The target is an ArsR family transcriptional regulator from Akkermansia: MNRSAEIRLAILRDLAHVPDGLLRRDTDIRCRVQLQIVPSPSRAEIEAELKELDALRLITGISNKVTGEMRWRITDAGQAELSNQ

The starting binder is an antibody Fv: VH: QVQLVESGGGVVRPGRSLRLSCAASGFTFSDYGMNWVRQAPGKGLEWVAYISLSSDLIYYRDSVKGRFTISRDDSKNTLYLQMNSLRTEDTAVYYCARQVLKLGPKYNKEDYLDVWGLGTTVTVSS VL: DIVMTQSPLSLSVTPGEPASISCRSSQSLQISIGNSPLDWYLQKPGHSPQLLIYLLSKRFSGVPDRFSGSGSGTEYTLKISRVEAEDVGVYYCMQLFQRPDTFGQGTKLEIK

Here is the predicted structure of the unmutated complex.
């Protein structure tokens, strides 16, 4: 499994545990993913993979209008992709 | 009276640049993602670019990537498309379209283009 | 890129008769829960496109109930139970399953 795929799967797994109706903050995802992968991915690496997952429509990103921080939720397609792993 | 009005189209030679504008009215522009969609003469619709409400997510179709830049100015309720290095294949009517994104329960989301502009014509010919 | 192929490309219908437009995707748009992210748009002559159906089968506000959408896997259908003169134009399907978002090539509906 290449590094990009490893980061993407870690993101999807983290988001799959988020309770229905809630979104996970960009910073929380980054913190958890950085603890799971060796060597630890940079902020830039994780942000790139988040955008690629959103482009594939496996996750949905929405910014908070007040804080500007991105928040994320897994999609049905993203959950299906995880089930194939 | 939700409305989108494009402007900035024209006739230019290949290799030149144009900037399209899309003026929004009748709704809170900053709450919505926005798209550019084009239609070549006698042809179908083709998605060009997307910008999220905060500009954090920006996507382009491959054929315009590196040449076109989508941007927005929420203080002016205006969406932009900077088109550089224009090619004859870019000849089209360009529409801006408002994206609605609503998150439903579990994994569901509603995602669609509910308001379309009037279109502005770009002709690239030598 | 997901290629969307519409059939027929042109359709001539007697007023009051049903019409059916098909859209086939180059890969499955099926999701495990809920409706596939597939829209239908109508472009009337001389106008910009307008939304008819989103999320496979949901009618947009103000769209008559004679329009319905359905499908699964790679096959999707827009049905008009009784065609009216105002339904003339070009119909496009659009997938929002994976970027880049892509449209079918269009189906022109005419009245006989």
């Amino acid at each position: 499994m290449n590094r990009s795929a490893e980061i993407r799967l870690a993101i999807l797994r983290d988001l799959a545990h988020v309770p229905d109706g809630l979104l996970r903050r960009d910073t929380d995802i980054r913190c958890r993913v950085q603890l799971q992968i060796v060597p630890s991915p940079s902020r830039a690496e994780i942000e790139a993979e988040l955008k690629e997952l959103d482009a594939l429509r496996l996750i949905t990103g929405i910014s908070n209008k007040v804080t500007g921080e991105m928040r994320w939720r897994i999609t049905d397609a993203g959950q299906a992709e995880l089930s194939n792993q | 009276q939700v409305q989108l009005v494009e402007s900035g189209g024209g006739v230019v030679r290949p290799g030149r640049s144009l900037r399209l504008s899309c003026a929004a009215s009748g709704f809170t522009f900053s709450d919505y993602g926005m798209n550019w969609v084009r239609q070549a003469p006698g042809k179908g619709l083709e998605w060009v670019a997307y910008i999220s409400l905060s500009s954090d997510l920006i996507y382009y179709r491959d054929s315009v990537k590196g040449r076109f830049t989508i941007s927005r100015d929420d203080s002016k309720n205006t969406l932009y498309l900077q088109m550089n290095s224009l090619r004859t294949e870019d000849t089209a009517v360009y529409y801006c379209a408002r994206q609605v994104l609503k998150l439903g329960p579990k994994y569901n989301k509603e995602d669609y283009l509910d308001v379309w502009g009037l279109g502005t014509t770009v002709t690239v010919s030598s | 890129d997901i290629v969307m192929t519409q059939s027929p490309l042109s359709l001539s219908v007697t007023p009051g008769e049903p019409a059916s437009i098909s859209c086939r995707s180059s890969q499955s748009l099926q999701i495990s829960i809920g409706n596939s992210p597939l829209d239908w748009y109508l472009q009337k002559p001389g106008h910009s496109p307008q939304l008819l159906i989103y999320l496979l089968s949901k009618r947009f506000s103000g769209v008559p109930d004679r329009f319905s959408g359905s499908g699964s896997g790679t096959e999707y259908t827009l049905k008009i139970s009784r065609v009216e003169a105002e339904d003339v134009g070009v119909y496009y399907c659009m997938q929002l399953f994976q970027r880049p978002d892509t449209f079918g090539q269009g189906t022109k509906l005419e009245i006989k």

The site spans target strands carrying Thr60, Ser63, Met70 and Arg73, helices carrying Lys51, Asp54 and Asp76, and loops carrying Asp20 and Arg57. Antibody residues take H: or L: for the heavy or light chain and are numbered sequentially along each; target residues have no prefix. All structures and binding outcomes here come from computation, not experiment. Each variant edits the incumbent, the best design so far.

## H:53 in CDR-H2

What does H:Leu53Thr do, given that the leucine only grazes Ser63 and Lys65? The variant is predicted to bind better and becomes the incumbent. The threonine's backbone hydrogen-bonds to Ser63, while H:Ser54 loses its bond there, and H:Ile58 and H:Tyr59 engage Lys51. A smaller side chain may let the loop settle differently.

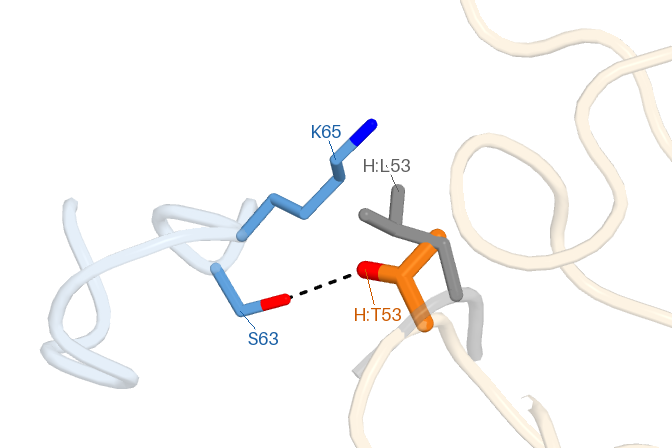
H:Leu53Thr near Ser63 and Lys65, with the old side chain gray, the new one orange and target residues blue. The close-ups each come from a single predicted structure, whose polar contacts are dashed; the discussion ignores those that don't recur across predictions.

## H:106 and L:33

How does H:Lys106Tyr/L:Ile33Arg fare? The lysine's backbone bonds to Asp20 and Arg73, and the isoleucine brushes Asp76. Predicted binding is far worse, and the model finds no reliable placement that could explain why.

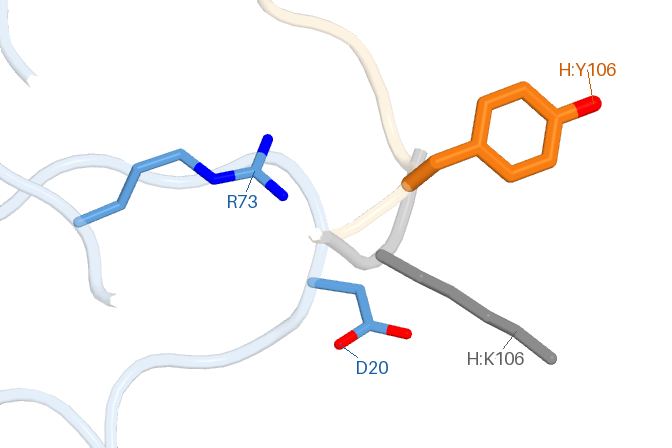
H:Lys106Tyr near Asp20 and Arg73.

## H:58 and H:59

What about H:Ile58Thr/H:Tyr59Phe? The isoleucine's backbone bonds to Lys51. The tyrosine lies against Lys51, Asp54 and Ala55, hydrogen-bonding to Asp54 and the Lys51 backbone.

This pair is predicted to bind far worse, with no dependable pose. Losing the tyrosine's hydroxyl is a plausible cause, though the edits are not separated.

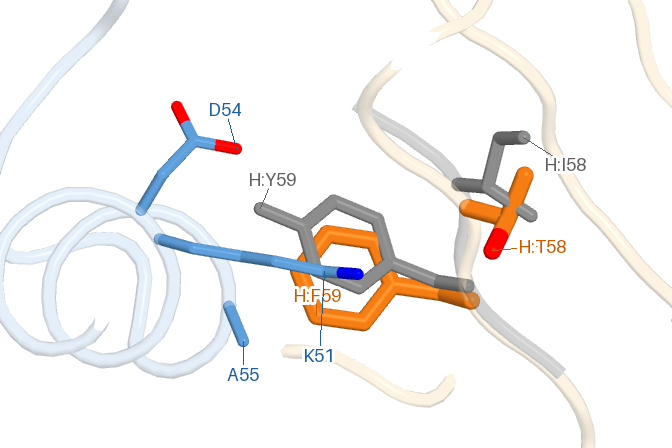
H:Ile58Thr/H:Tyr59Phe laid onto the incumbent's pose, with Lys51, Asp54 and Ala55.

## H:111 and L:35

What follows from H:Asp111Glu/L:Asn35Lys? The aspartate forms a salt bridge with Arg57, while the asparagine has no lasting contact.

The variant is predicted to bind far better, and both edits carry forward. The longer glutamate keeps the bridge and also rests against Arg57. The lysine bridges to Asp76, which gains a backbone bond with H:Tyr107. Better reach toward opposite charges probably helps, but neither edit can take the credit alone.

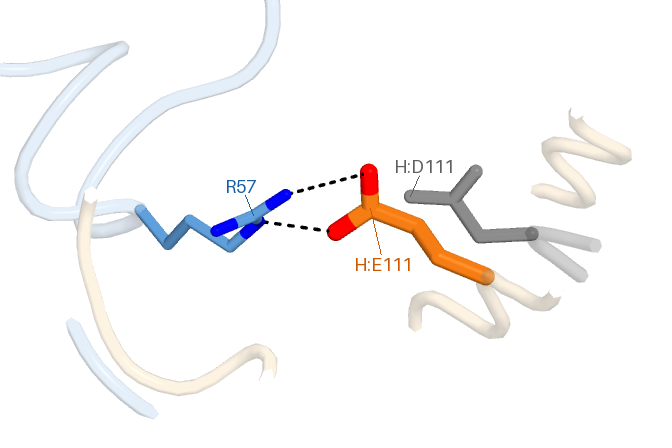
H:Asp111Glu beside Arg57.

## H:54 and H:108

Does shrinking two residues with H:Ser54Gly/H:Asn108Ser matter? The old serine skims Ser63, and the asparagine's backbone bonds to Arg73.

Predicted binding is better, making this the incumbent. Both contacts persist, H:Leu103 regains contact with Arg73, and H:Tyr107 adds a bond to the Asp20 backbone. The smaller residues may give their neighbors room to fit.

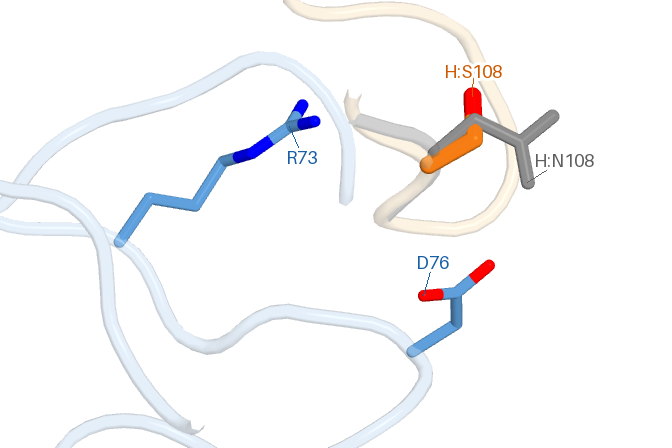
H:Asn108Ser near Arg73 and Asp76.

## H:54 and H:109

What happens with H:Gly54Glu/H:Lys109Tyr? The glycine scarcely meets Ser63. The lysine lies against Thr60 and hydrogen-bonds to it, close to the similarly charged Arg57. The variant is predicted to bind far worse. Without a trustworthy pose, contacts cannot assign blame.

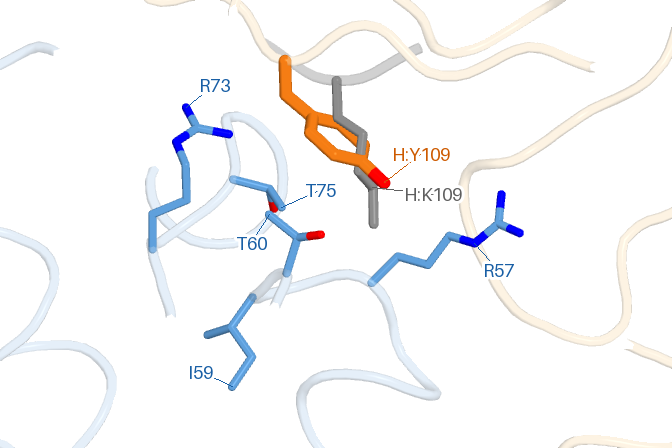
H:Lys109Tyr near Arg57, Thr60 and Arg73.

## H:105 and H:107

How does the target take H:Pro105Leu/H:Tyr107Phe? The proline grazes Asp20. The tyrosine nestles against Asp20, Ile74, Thr75, Asp76 and Gln79, its hydroxyl bonding to the Val18 and Asp20 backbones.

Predicted binding is about the same, so the incumbent stays. Phenylalanine gives up the hydroxyl's bonds but keeps the packing, suggesting that the ring matters more.

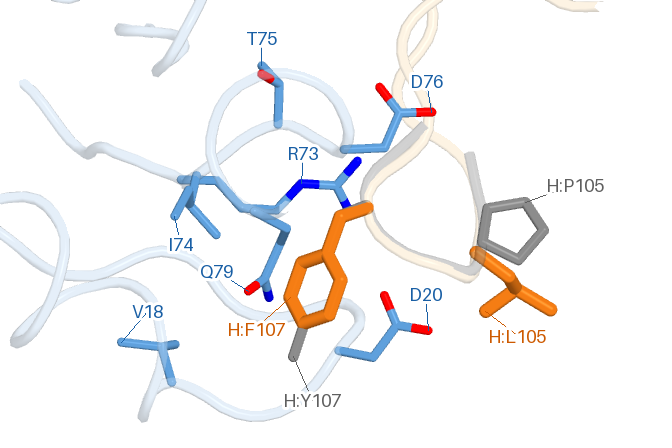
H:Pro105Leu/H:Tyr107Phe near Val18, Asp20, Ile74, Asp76 and Gln79.

## H:108 in CDR-H3

Does H:Ser108Thr matter where the serine's backbone bonds to Arg73? The prediction hardly moves. The bond survives, as it needs no particular side chain, although H:Tyr107 loses its packing against Asp76.

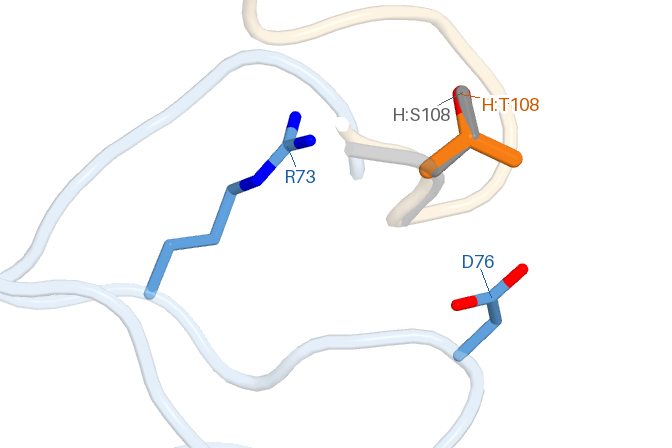
H:Ser108Thr near Arg73 and Asp76.

## H:56 and L:33

What comes of H:Asp56Lys/L:Ile33Pro? The aspartate bonds to Ser63 and rests on Met70, while the isoleucine now has no stable contact. Predicted binding stays roughly level. Lysine keeps Met70 and bonds to the Gly68 backbone instead, perhaps an even trade. The proline also stays off the target.

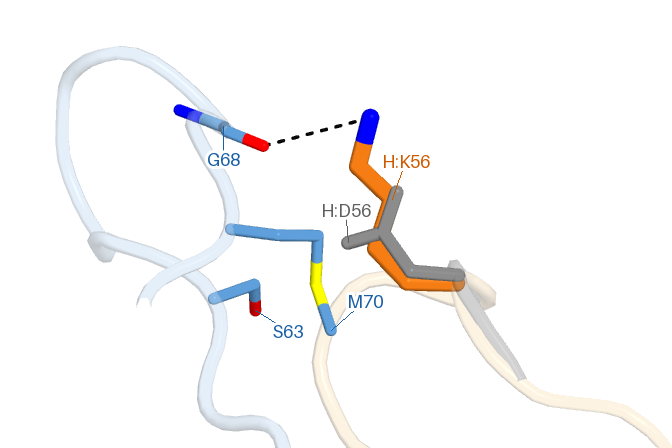
H:Asp56Lys near Ser63, Gly68 and Met70.

## H:56 and H:109

And H:Asp56Arg/H:Lys109Tyr, which replaces the aspartate at Ser63 and Met70 and the lysine at Thr60? It is predicted to bind about as well as the incumbent. Arginine bonds to the Gly68 backbone, and tyrosine leans on Thr75 as several Thr60 contacts disappear. Tyrosine's acceptability here points toward H:Gly54Glu as the earlier problem.

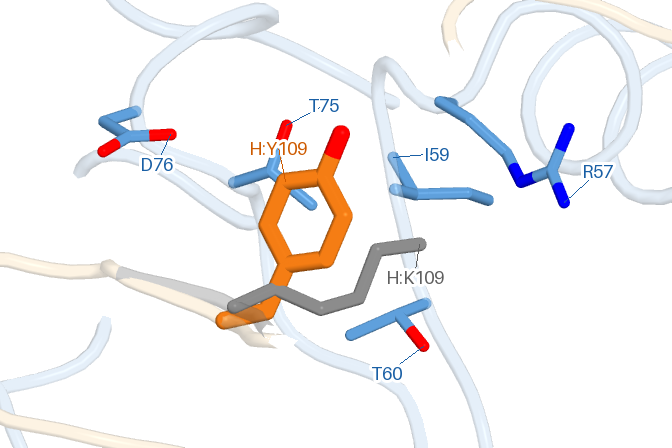
H:Lys109Tyr near Arg57, Thr60 and Thr75.

## H:105 and L:101

What does H:Pro105His/L:Asp101Trp bring? The proline brushes Asp20, and the aspartate forms a salt bridge with Arg57.

This variant is predicted to bind worse. Histidine still only brushes Asp20, and tryptophan makes no lasting contact. Other residues gain contacts with Arg57, but apparently cannot make up for the lost charge pair.

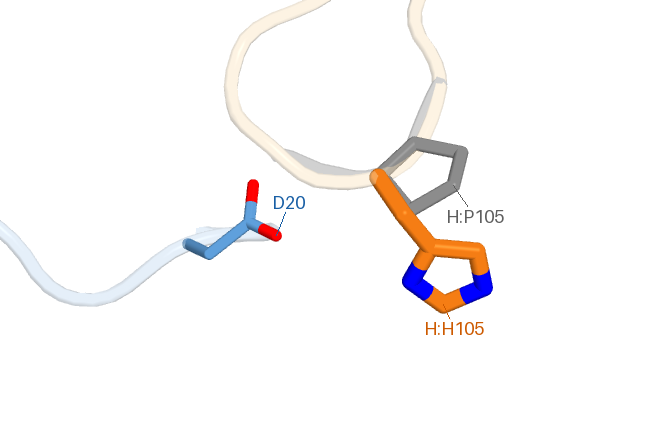
H:Pro105His beside Asp20.

## H:105 alone

What does H:Pro105His do by itself, where proline only skims Asp20? Predicted binding is essentially unchanged, as is that light contact. This implicates L:Asp101Trp in the preceding loss.

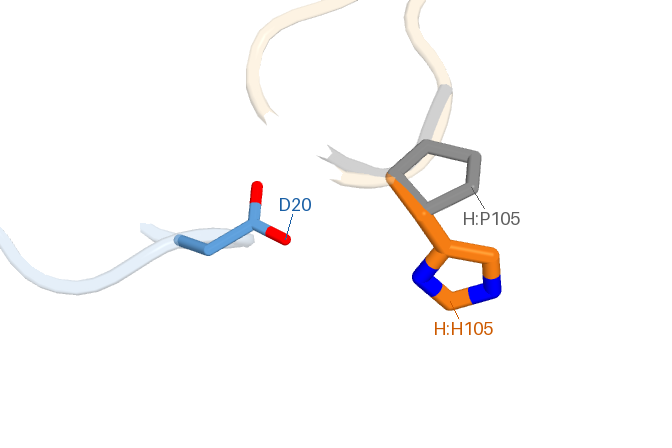
H:Pro105His with Asp20.

## H:105 and L:35

How about H:Pro105Leu/L:Lys35Arg, changing that proline by Asp20 and the lysine that bridges to Asp76? The prediction is about level. Arginine preserves the bridge, so either positive side chain seems to serve.

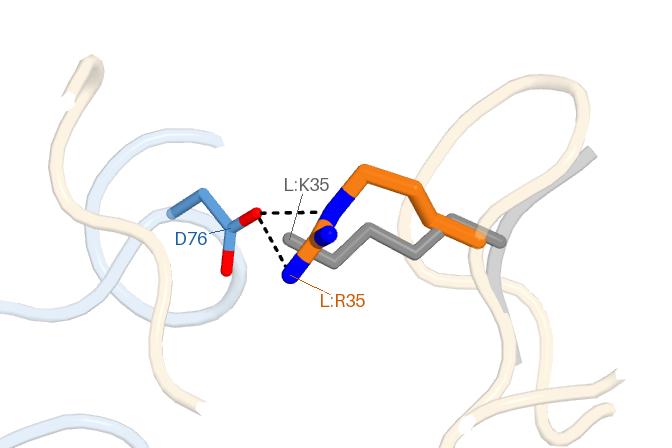
L:Lys35Arg beside Asp76.

## H:56 and H:106

Where does H:Asp56Asn/H:Lys106Tyr land? The aspartate contacts Ser63 and Met70, and the lysine's backbone bonds to Asp20. It is predicted to bind much like the incumbent, with all those contacts intact. That casts suspicion on L:Ile33Arg in the earlier pairing, although the surrounding design has since changed.

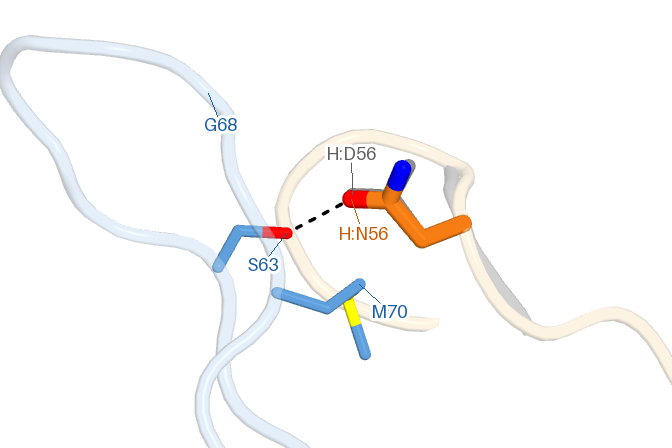
H:Asp56Asn near Ser63, Gly68 and Met70.

## H:57 and H:107

What if a leucine and a tyrosine trade places, in H:Leu57Tyr/H:Tyr107Leu? The leucine sits against Lys51, Met70 and Trp72, while the tyrosine spans Asp20, Ile74 through Asp76, and Gln79.

Predicted binding is far worse. H:Tyr57 keeps the same partners, but H:Leu107 touches only Arg73, Ile74 and Gln79, losing the bonds to Val18, Asp20 and Asp76. The missing ring is the likelier cause, though added bulk at H:57 may contribute.

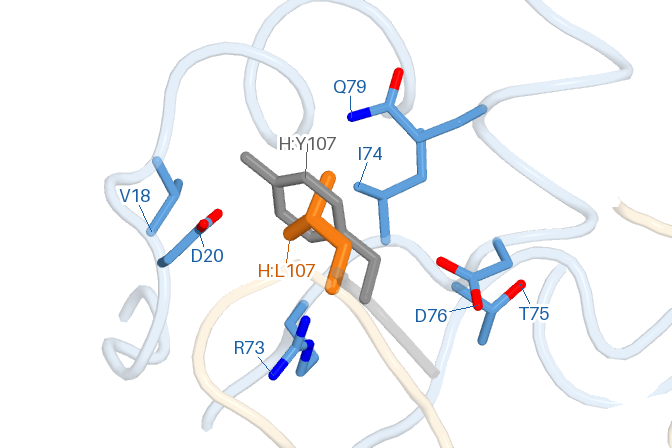
H:Tyr107Leu near Asp20, Arg73, Ile74, Asp76 and Gln79.

## L:96 and L:98

Does L:Leu96Met/L:Gln98Arg shift anything? The leucine's backbone bonds to Arg57, and the glutamine rests on Leu56. Predicted binding is about the same, so neither edit is kept. Methionine adds packing against Arg57 and arginine bonds to the Leu56 backbone, yet these extra contacts bring no evident benefit.

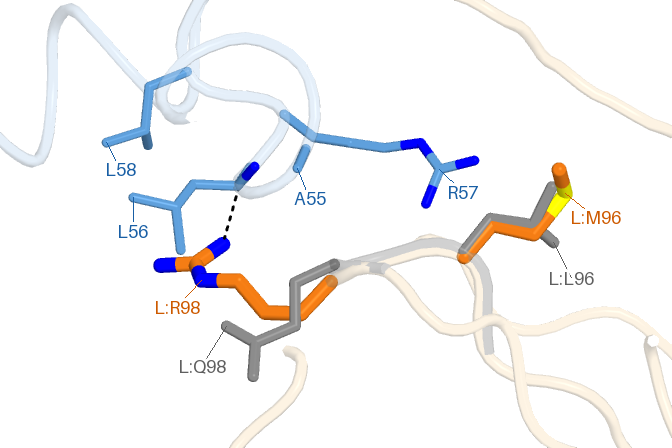
L:Leu96Met/L:Gln98Arg near Ala55, Leu56, Arg57 and Leu58.

## H:54 and H:109 again

What is the effect of H:Gly54Tyr/H:Lys109Asp? The glycine skims Ser63, and the lysine bonds to Thr60 near Arg57.

The pair is predicted to bind far worse. Tyrosine meets Ser63 and Lys65, and aspartate bridges to Arg73, but H:Leu57 loses Trp72 and H:Tyr107 loses its bonds to Asp20. Bulk at H:54 may displace the loops, which would also fit the glutamate result, though H:Lys109Asp could share the blame.

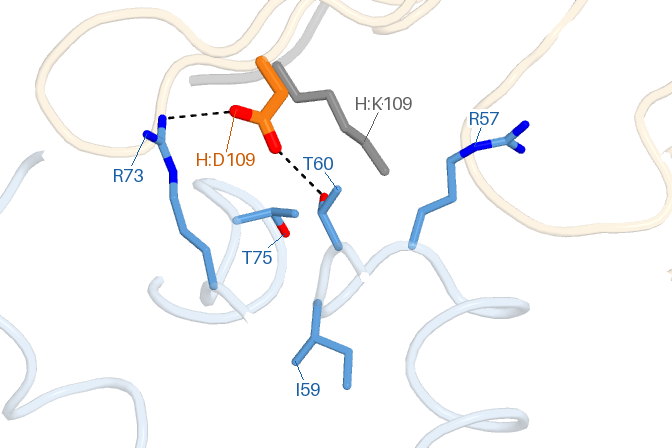
H:Lys109Asp near Arg57, Thr60 and Arg73.

## What the target wants

The best design, predicted to bind far better than the start, carries H:Leu53Thr/H:Ser54Gly/H:Asn108Ser/H:Asp111Glu/L:Asn35Lys: VH: QVQLVESGGGVVRPGRSLRLSCAASGFTFSDYGMNWVRQAPGKGLEWVAYISTGSDLIYYRDSVKGRFTISRDDSKNTLYLQMNSLRTEDTAVYYCARQVLKLGPKYSKEEYLDVWGLGTTVTVSS VL: DIVMTQSPLSLSVTPGEPASISCRSSQSLQISIGKSPLDWYLQKPGHSPQLLIYLLSKRFSGVPDRFSGSGSGTEYTLKISRVEAEDVGVYYCMQLFQRPDTFGQGTKLEIK

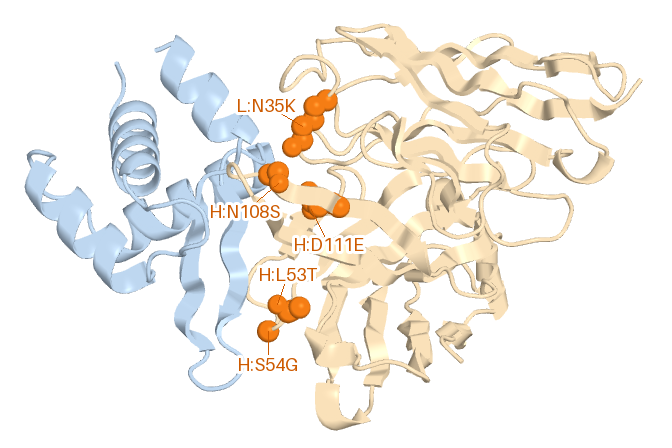
The final complex, with the target pale blue, the binder pale orange and side chains that differ from the start as orange spheres.

The predictions favor matched charges: acidic residues at H:111 and L:101 for Arg57, and lysine or arginine at L:35 for Asp76. They also favor an aromatic ring at H:107, tyrosine at H:59 beside Asp54, and small residues at H:53, H:54 and H:108. Leucines at H:57, H:101 and H:103 supply packing along the strands.

H:56, H:105 and H:106 appear tolerant of change. The edits to avoid, mostly inferred from pairs, are large side chains at H:54, arginine at L:33, and removal of the H:107 ring, the H:59 hydroxyl or the L:101 charge.